# Shaping a minibinder against an ABM domain-containing protein

A tryptophan on one of the target's helices is the landmark of this site, offering both a broad ring and a hydrogen-bond donor. The target is an ABM domain-containing protein from Sphingomonadaceae, and a 64-residue minibinder meets it mainly through the binder's third helix.

Target sequence: MSSAVQLFIELDLIEEKEAEFEAAFREVVDLAEKNQVRLSYDFYRDPSAPTKIYAIEKHEDADSLARHFQVAMPALQKAWACARPVRTLILGDLPGHLKTMMEQNGCIVVPTWLE

Starting binder: EEYKRYSPEERKYLLEKIEEVLARGFPFNTEDIRALYRKIKNGEGLTRTEVMMVLEIALAVEFD

In silico complex, binder last:
């Protein structure tokens, strides 16, 4: 039994690839909907620094997070051709070996405190 | 451009997860995934975006 997992992602958009990035994430959302994966994706940027993008992904639990990657990876592969990750926070509870692996790969993992 | 080189323990784990993804036939672009496999197996360094793809692969199979 797993609790909700949220991701906060800071990325740098490759300047000439904004339209391609947007198309890739529309595809991510379409694939999630087609496969009945509940996903909330919200994107934010400051107009004065338009290539700096912040995203919040909300997943019901760890199984839903895994299912998201299982169905959306082709579109996610396209998105990573258009942007570079800067910082990733994973908010929620991960099995210890995954938490360790994510932290060793530059992610910040913050477990649940108040529900 | 290089962000991370994996230790032998990390390589063993990640190669196993990539093999699992390839065996299960998810609708991934397998050319990209096989390229990551080769880089990890050969001890080559990965870029930040390559690391993100590897982590997403691992997450895809760890909770099945």
């Amino acid at each position: 039994m797993s609790s909700a997992v949220q991701l906060f992602i800071e990325l740098d958009l490759i300047e000439e690839k904004e339209a391609e990035f947007e198309a890739a994430f529309r595809e991510v959302v379409d694939l999630a909907e087609k496969n009945q994966v509940r996903l909330s994706y919200d994107f934010y940027r400051d107009p004065s620094a338009p290539t700096k993008i912040y995203a919040i992904e909300k997943h019901e639990d760890a199984d839903s997070l895994a299912r998201h990657f299982q169905v959306a990876m082709p579109a996610l592969q396209k998105a990573w051709a258009c942007a570079r990750p800067v910082r990733t926070l994973i908010l929620g509870d991960l099995p210890g070996h995954l938490k360790t692996m994510m932290e060793q790969n530059g992610c910040i993992v913050v477990p649940t405190w108040l529900e | 451009e290089e962000y991370k080189r994996y230790s032998p323990e990390e390589r063993k784990y990640l190669l196993e997860k990539i093999e699992e993804v390839l065996a299960r036939g998810f609708p991934f672009n397998t050319e990209d995934i096989r390229a990551l496999y080769r880089k990890i197996k050969n001890g080559e360094g990965l870029t930040r975006t390559e690391v993100m793809m590897v982590l997403e692969i691992a997450l895809a199979v760890e909770f099945d």

All structures and binding effects here, however believable, are computed rather than measured. Each candidate makes one or more swaps in the running best, which is initially the starting binder.

## Helix 3 and its flanks

Problem: What does p.Glu10Arg/p.Thr49Phe, in helices 1 and 3, do?

Solution: It is strongly disfavored by the calculation. Binder Thr49 originally rests against target Trp80, while Glu10 only grazes target Gln104. The candidate cannot be placed reliably on the target, so there are no new contacts to explain the result.

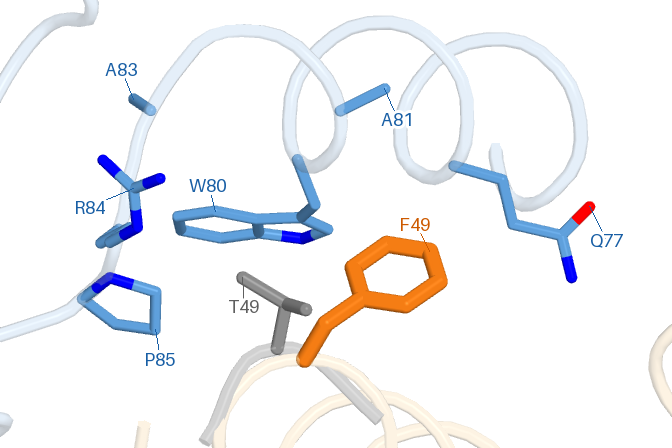
The p.Thr49Phe swap near target Trp80 and Pro85, with the old side chain gray, the new one orange and target residues blue. These views use one predicted model apiece and draw its polar contacts as dashes; the description keeps to bonds found in a majority of the models.

Problem: How does p.Leu59Val, in helix 3, fare?

Solution: It is predicted to improve binding greatly and becomes the running best. Leucine touches target Phe69, Leu98 and Met102; the shorter, beta-branched valine keeps Phe69 and trades the others for Leu65 and Ala66. Binder Phe63 also gains a backbone hydrogen bond to target Gln70, suggesting that the binder seats better against this target helix.

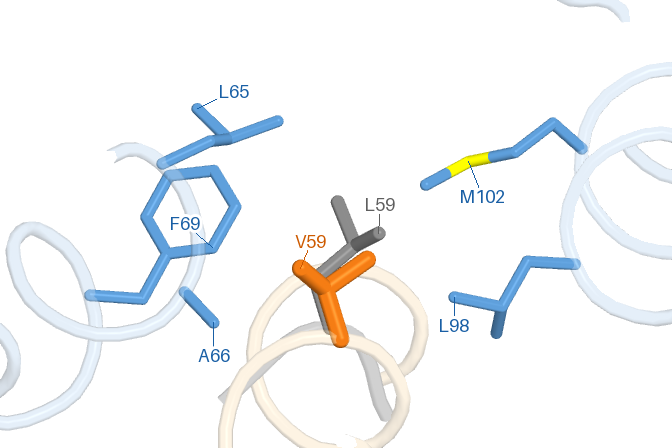
The p.Leu59Val swap among target Leu65, Ala66, Phe69, Leu98 and Met102.

Problem: What follows from p.Tyr13Trp/p.Phe63Trp, in helix 1 and the C-terminal tail?

Solution: The calculation strongly disfavors the pair. Either ring at binder position 13 meets target Met101. Binder Trp63 keeps phenylalanine's neighbors and adds target Leu98, but loses the backbone hydrogen bond to target Gln70. The larger ring may displace the tail, though neither swap is isolated.

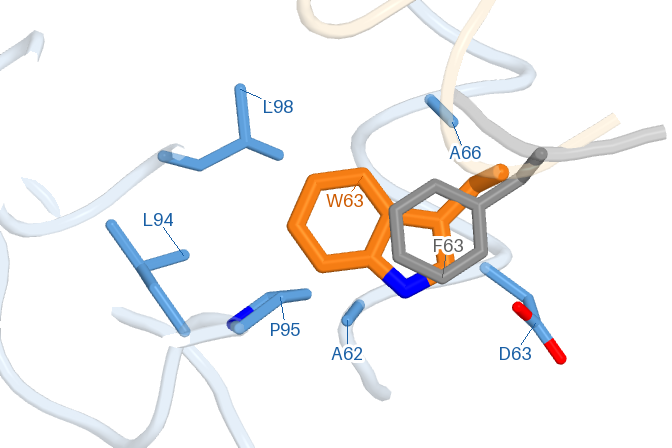
The p.Phe63Trp swap beside target Ala62, Asp63, Ala66, Pro95 and Leu98.

## The polar rim and the hydrophobic center

Problem: What about p.Asn29Gln/p.Asp32Glu, which lengthens side chains in helix 2 and the loop before it?

Solution: Predicted binding is about the same, and the swaps are not kept. Binder position 29 gives up its backbone hydrogen bond to target Gln77, while Glu32 bonds to that glutamine, which Asp32 hardly reached. One bond plausibly substitutes for the other.

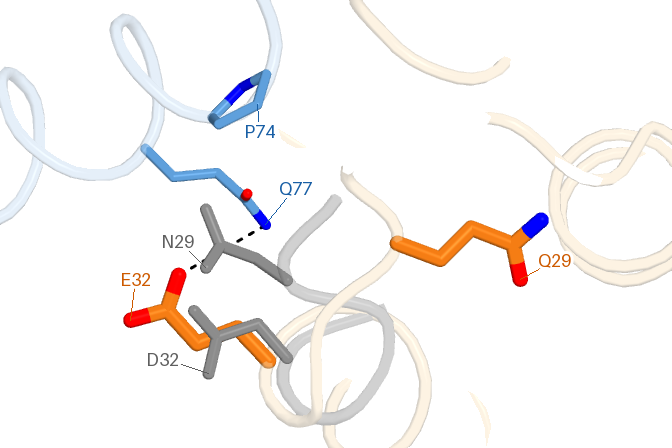
The p.Asn29Gln/p.Asp32Glu swaps with target Pro74 and Gln77.

Problem: What is the effect of p.Tyr13Trp/p.Val59Ala, in helices 1 and 3?

Solution: This candidate is predicted to impair binding severely. Binder Trp13 keeps target Met101 and adds a hydrogen bond to His97, but Ala59 holds only target Phe69, letting go of Leu65 and Ala66. Binder Leu55 and Ala58 also leave target Met101. An underfilled center is a reasonable inference, although the tryptophan may contribute.

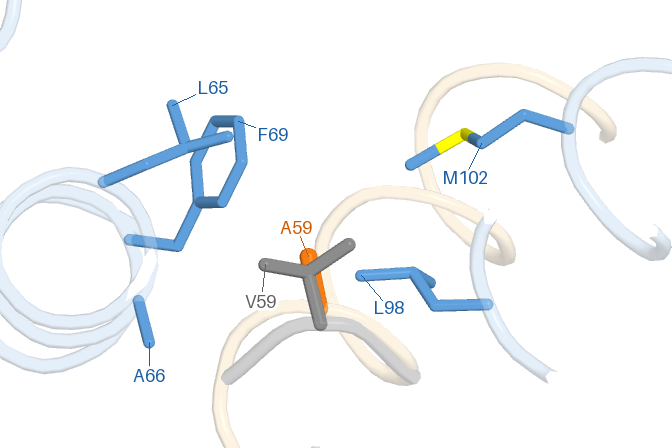
The p.Val59Ala swap facing target Leu65, Ala66 and Phe69.

Problem: What does adding a hydroxyl with p.Phe28Tyr, in the loop before helix 2, do?

Solution: The calculation has no real preference, so phenylalanine stays. Binder Phe28 lies against target Pro74, whereas tyrosine meets Gln70 and Met73 and hydrogen-bonds to the target backbone at Phe69. The new bond may only repay the cost of taking the hydroxyl out of water.

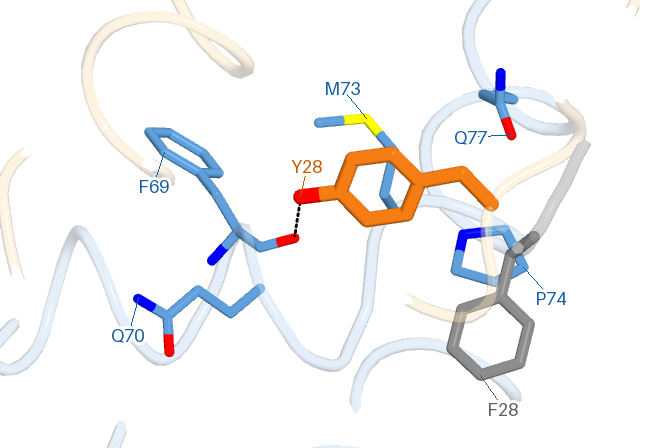
The p.Phe28Tyr swap near target Phe69, Gln70, Met73 and Pro74.

Problem: How does p.Glu10Arg/p.Val51Ala, in helices 1 and 3, compare?

Solution: It is heavily disfavored by the calculation. Binder Arg10 turns a marginal contact with target Gln104 into a hydrogen bond, but Ala51 scarcely reaches target Asn105, where valine sat snugly. Binder Glu62 and Phe63 shed contacts too. Lost packing may outweigh a bond at the rim, but the swaps cannot be separated.

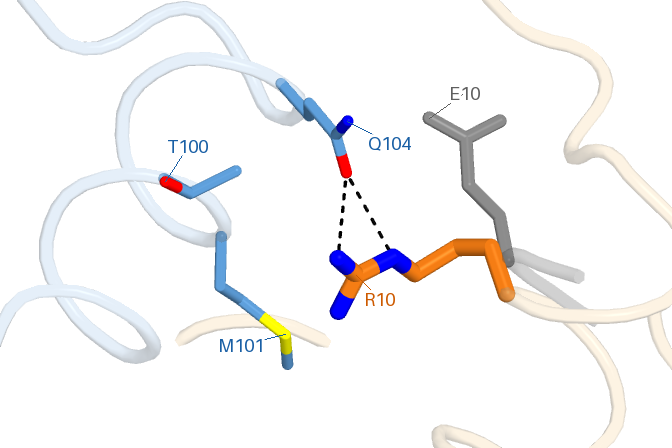
The p.Glu10Arg swap beside target Thr100, Met101 and Gln104.

## Along helix 3

Problem: What happens with p.Arg48Leu/p.Val59Ala, toward opposite ends of helix 3?

Solution: A large impairment of binding is predicted. In the running best, Arg48 leans on target Pro85, and Val59 on target Leu65, Ala66 and Phe69. No dependable arrangement emerges for the candidate, leaving the cause open, though both candidates containing Ala59 so far fare badly.

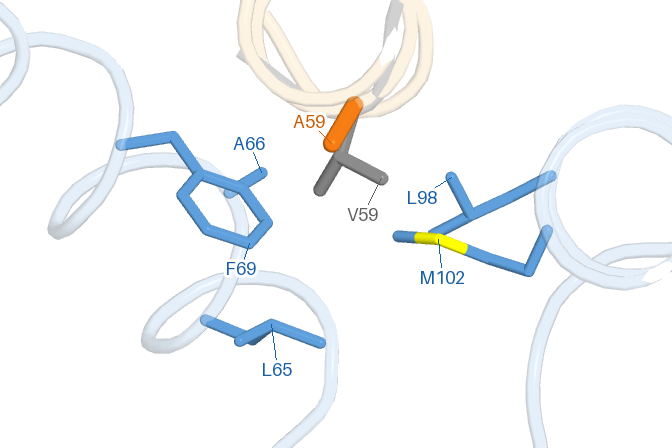
The p.Val59Ala swap with target Leu65, Ala66, Phe69, Leu98 and Met102.

Problem: What comes of p.Glu56Gln, which removes a charge midway along helix 3?

Solution: It is predicted to impair binding. Glutamine still touches target Phe69 but lacks glutamate's hydrogen bond to Trp80, probably because a carboxylate is the stronger acceptor for the indole NH. Other contacts shift: binder Thr30 replaces Asn29 in bonding to target Gln77, and binder Phe26 and Phe63 lose target Gln70.

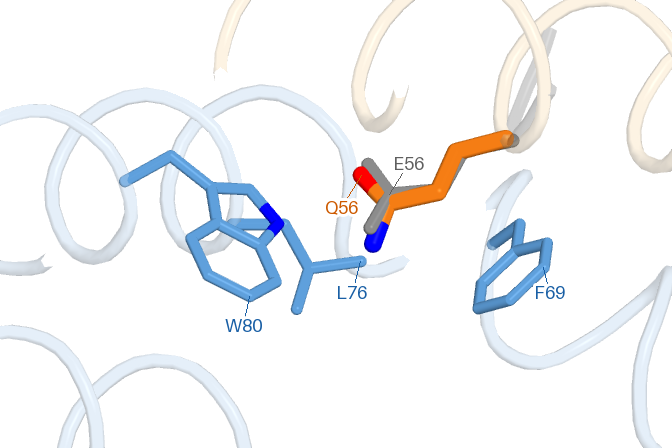
The p.Glu56Gln swap among target Phe69, Leu76 and Trp80.

Problem: How does p.Thr49Ser, early in helix 3, turn out?

Solution: Predicted binding is essentially unchanged, and threonine remains. Serine exchanges threonine's packing against target Trp80 for hydrogen bonds to the target backbone at Trp80 and Ala83, while binder Phe28 leaves target Pro74. The gains and losses appear to cancel.

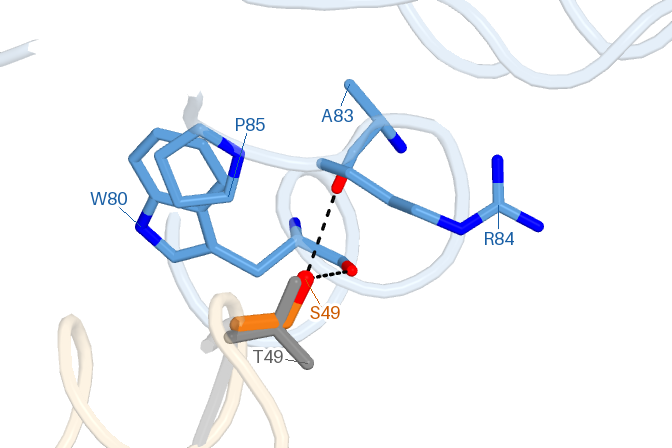
The p.Thr49Ser swap near target Trp80, Ala83 and Pro85.

Problem: What does p.Leu14Ala/p.Ala60Leu, in helices 1 and 3, bring?

Solution: The pair is strongly disfavored by the calculation. Binder position 14 only brushes target Met101 either way. Binder Leu60 still meets target Phe69 and Gln70, but the backbone hydrogen bonds from binder positions 60 and 63 to Gln70 disappear. Leucine may wedge the helices apart, or trimming Leu14 may weaken the binder's own fold.

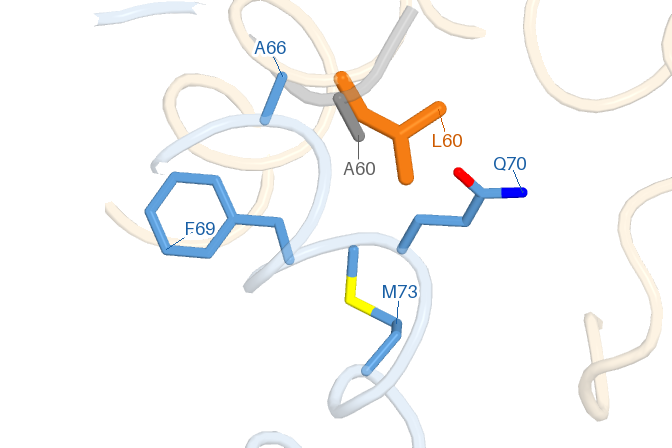
The p.Ala60Leu swap facing target Ala66, Phe69, Gln70 and Met73.

Problem: And p.Ala60Gly, at the same helix 3 position?

Solution: Glycine is predicted to impair binding greatly. Alanine's close fit against target Phe69 and Gln70 dwindles to faint contact, and its backbone bond to Gln70 goes, as does binder Asn29's bond to target Gln77. Alanine's methyl likely fills a tight space while steadying the helix.

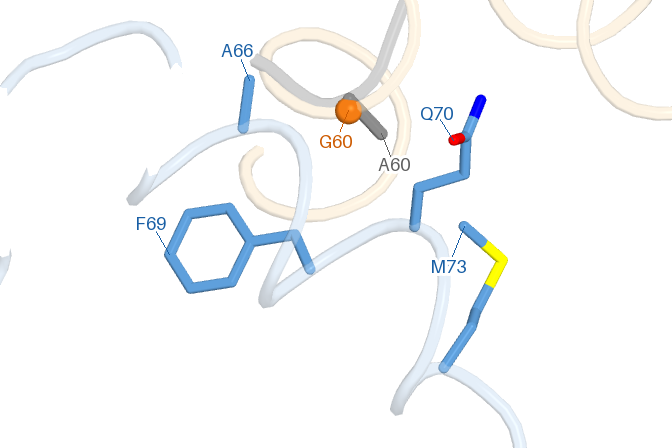
The p.Ala60Gly swap beside target Ala66, Phe69, Gln70 and Met73.

## The loop before helix 2

Problem: What results from placing a charge in this loop with p.Asn29Asp?

Solution: The calculation finds little difference, so asparagine is retained. Both residues hydrogen-bond to target Gln77 through their backbone, which may explain why the side chain matters little.

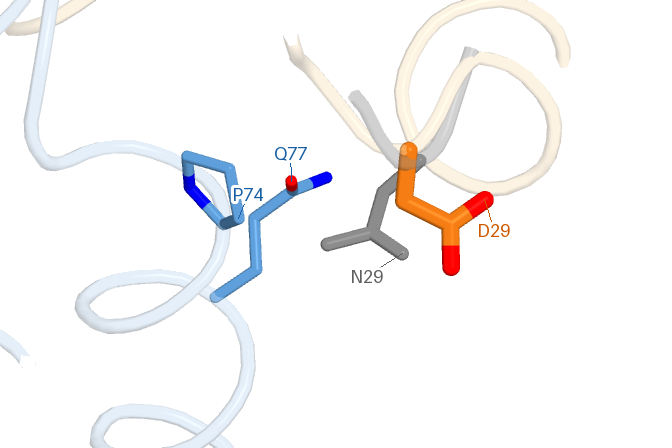
The p.Asn29Asp swap with target Pro74 and Gln77.

Problem: How does p.Phe28Ala/p.Met53Ile, in this loop and helix 3, fare?

Solution: It is favored by the calculation, and both swaps enter the running best. Binder Phe28 touched target Pro74; now Ala28 meets target Met73 and binder Pro27 takes over Pro74. Binder Ile53, like methionine, lies against target Trp80. The loop may settle closer, or the less flexible isoleucine may suit the ring; neither swap can claim the credit alone.

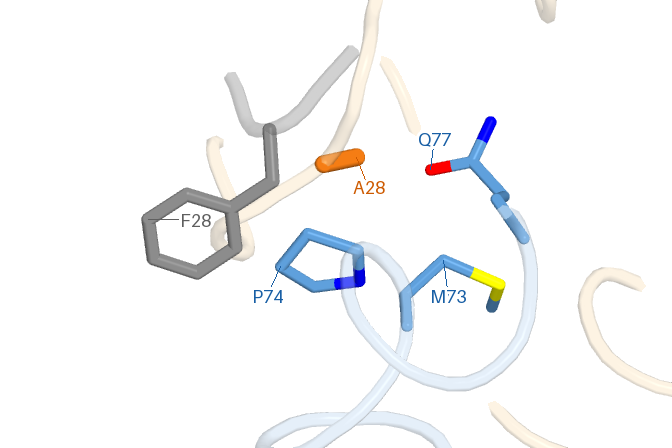
The p.Phe28Ala swap near target Met73, Pro74 and Gln77.

## The central pocket and the outer edges

Problem: What does an aromatic ring in helix 3, p.Val59Phe, do?

Solution: Predicted binding holds level, and valine stays. Phenylalanine retains target Leu65, Ala66 and Phe69 and extends to Ala62, Leu94, Leu98 and Met102. Valine and phenylalanine both reach Leu65 and Ala66, unlike leucine and alanine, so where the side chain touches may matter more than its size.

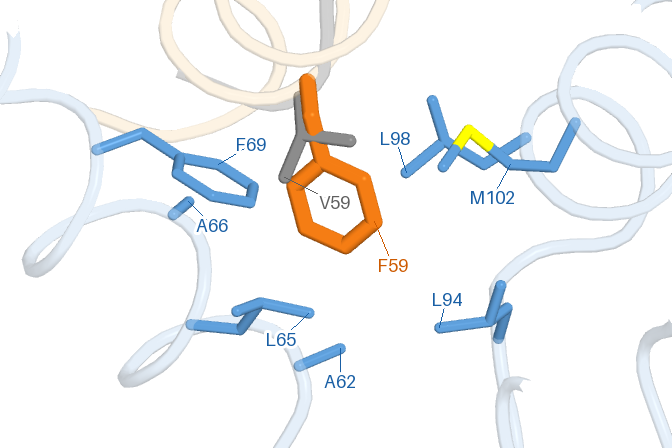
The p.Val59Phe swap among target Leu65, Ala66, Phe69, Leu94, Leu98 and Met102.

Problem: What about p.Val59Phe/p.Glu62Asp, both late in helix 3?

Solution: Together they are predicted to impair binding. Binder Phe59 again spreads beyond valine's contacts, though without target Met102. Binder Asp62 preserves glutamate's hydrogen bond to target His97 and contact with Leu98, but no longer lies along the histidine. Since Phe59 alone is neutral, the shorter acid is the likely cause in this pairing.

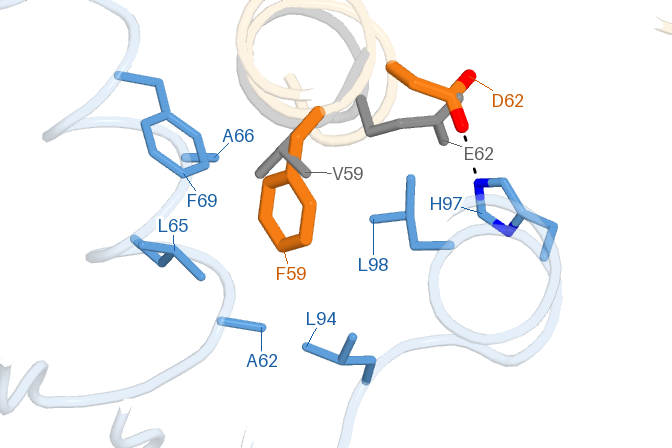
The p.Val59Phe/p.Glu62Asp swaps with target Leu65, Phe69, His97 and Leu98.

Problem: What follows from p.Arg48Tyr/p.Asp64Asn, in helix 3 and the tail?

Solution: The calculation disfavors this candidate by a wide margin. Binder Tyr48 keeps target Pro85 and adds Arg84, but lacks arginine's hydrogen bond to the target backbone at Val86. Binder position 64 remains peripheral, while neighboring Phe63 loses its backbone bond to target Gln70. Either end could be responsible.

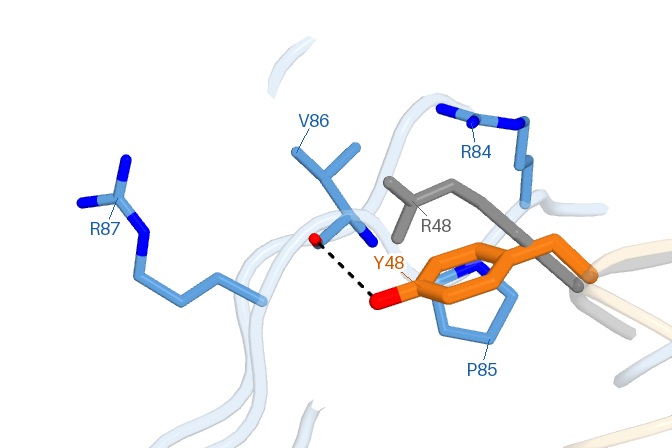
The p.Arg48Tyr swap beside target Arg84, Pro85 and Val86.

Problem: How does p.Pro27Phe/p.Asp64Asn, in the loop before helix 2 and the tail, compare?

Solution: Binding is predicted to be sharply impaired. Binder Phe27 adds target Met73 to proline's Pro74 contact, and Asn64 forms a backbone bond to target Gln70, which aspartate only skimmed. However, binder Ala28, Asn29 and Ile53 lose target Met73, Gln77 and Trp80, respectively. Proline may hold the loop in shape, though Asn64, shared with the previous candidate, is also suspect.

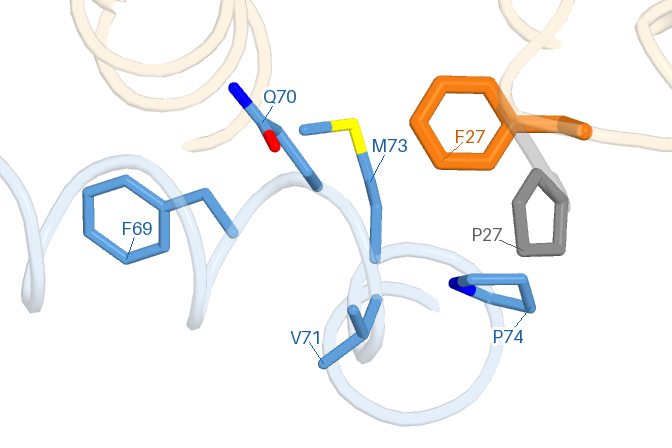
The p.Pro27Phe swap near target Gln70, Met73 and Pro74.

Problem: What is the effect of p.Arg48Gln/p.Ala58Val, both in helix 3?

Solution: The calculation is indifferent, and the running best stands. Binder Gln48 stays against target Pro85 and bonds to its backbone instead of Val86's. Binder Val58 gives up alanine's contact with target Met101 and just grazes Leu98. New contacts from binder Pro27 to target Val71, and from Ala60 to target Gln70, may compensate.

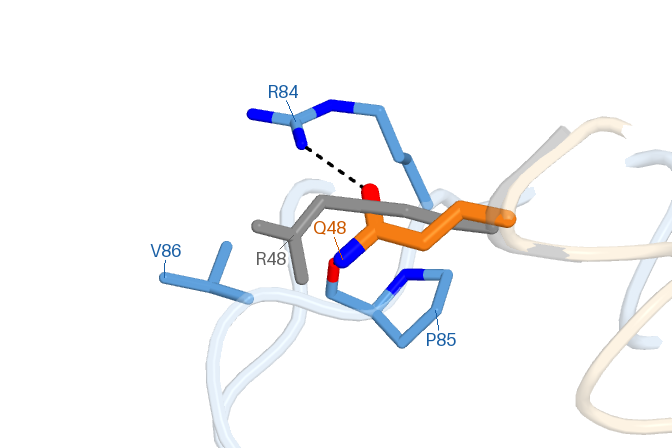
The p.Arg48Gln swap with target Arg84, Pro85 and Val86.

## The whole interface

The best design overall carries p.Phe28Ala/p.Met53Ile/p.Leu59Val and is predicted to improve binding greatly over the start, with a confidently modelled interface.

Final binder: EEYKRYSPEERKYLLEKIEEVLARGFPANTEDIRALYRKIKNGEGLTRTEVMIVLEIAVAVEFD

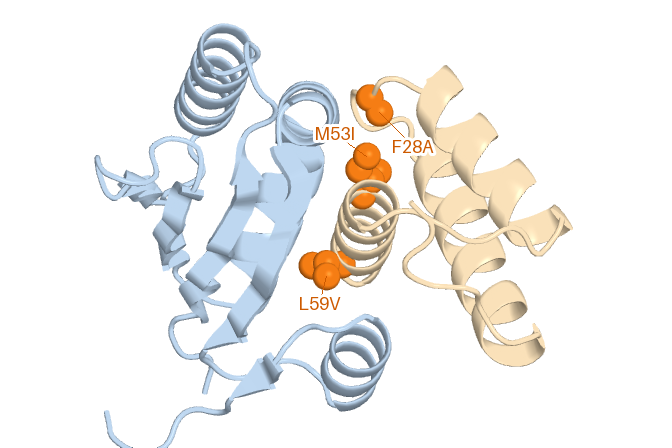
The final complex, with the target pale blue, the binder pale orange and the side chains changed by p.Phe28Ala/p.Met53Ile/p.Leu59Val as orange spheres.

The predictions favor a binder whose third helix fits closely against target Leu65, Ala66, Phe69 and Gln70. Binder position 59 calls for a hydrophobic side chain that reaches target Leu65 and Ala66, as valine and phenylalanine do, and position 60 for alanine. Glutamate is preferred at binder position 56, facing target Trp80, and apparently at 62, facing target His97.

Around that center, the calculation accepts threonine or serine at binder position 49, and at 48 arginine or glutamine, which can donate a hydrogen bond to the target backbone. It favors binder Ala28 and Ile53 as a pair, alongside the original Pro27 and Phe63.

The predictions argue against glycine at binder position 60 and against neutralizing Glu56. Less certainly, because the swaps came in pairs, they discourage alanine at 51 or 59, added bulk at 27, 49, 60 or 63, Arg10, Trp13 and Asn64. Above all, they favor preserving the binder's backbone hydrogen bonds to target Gln70 over adding contacts at the rim.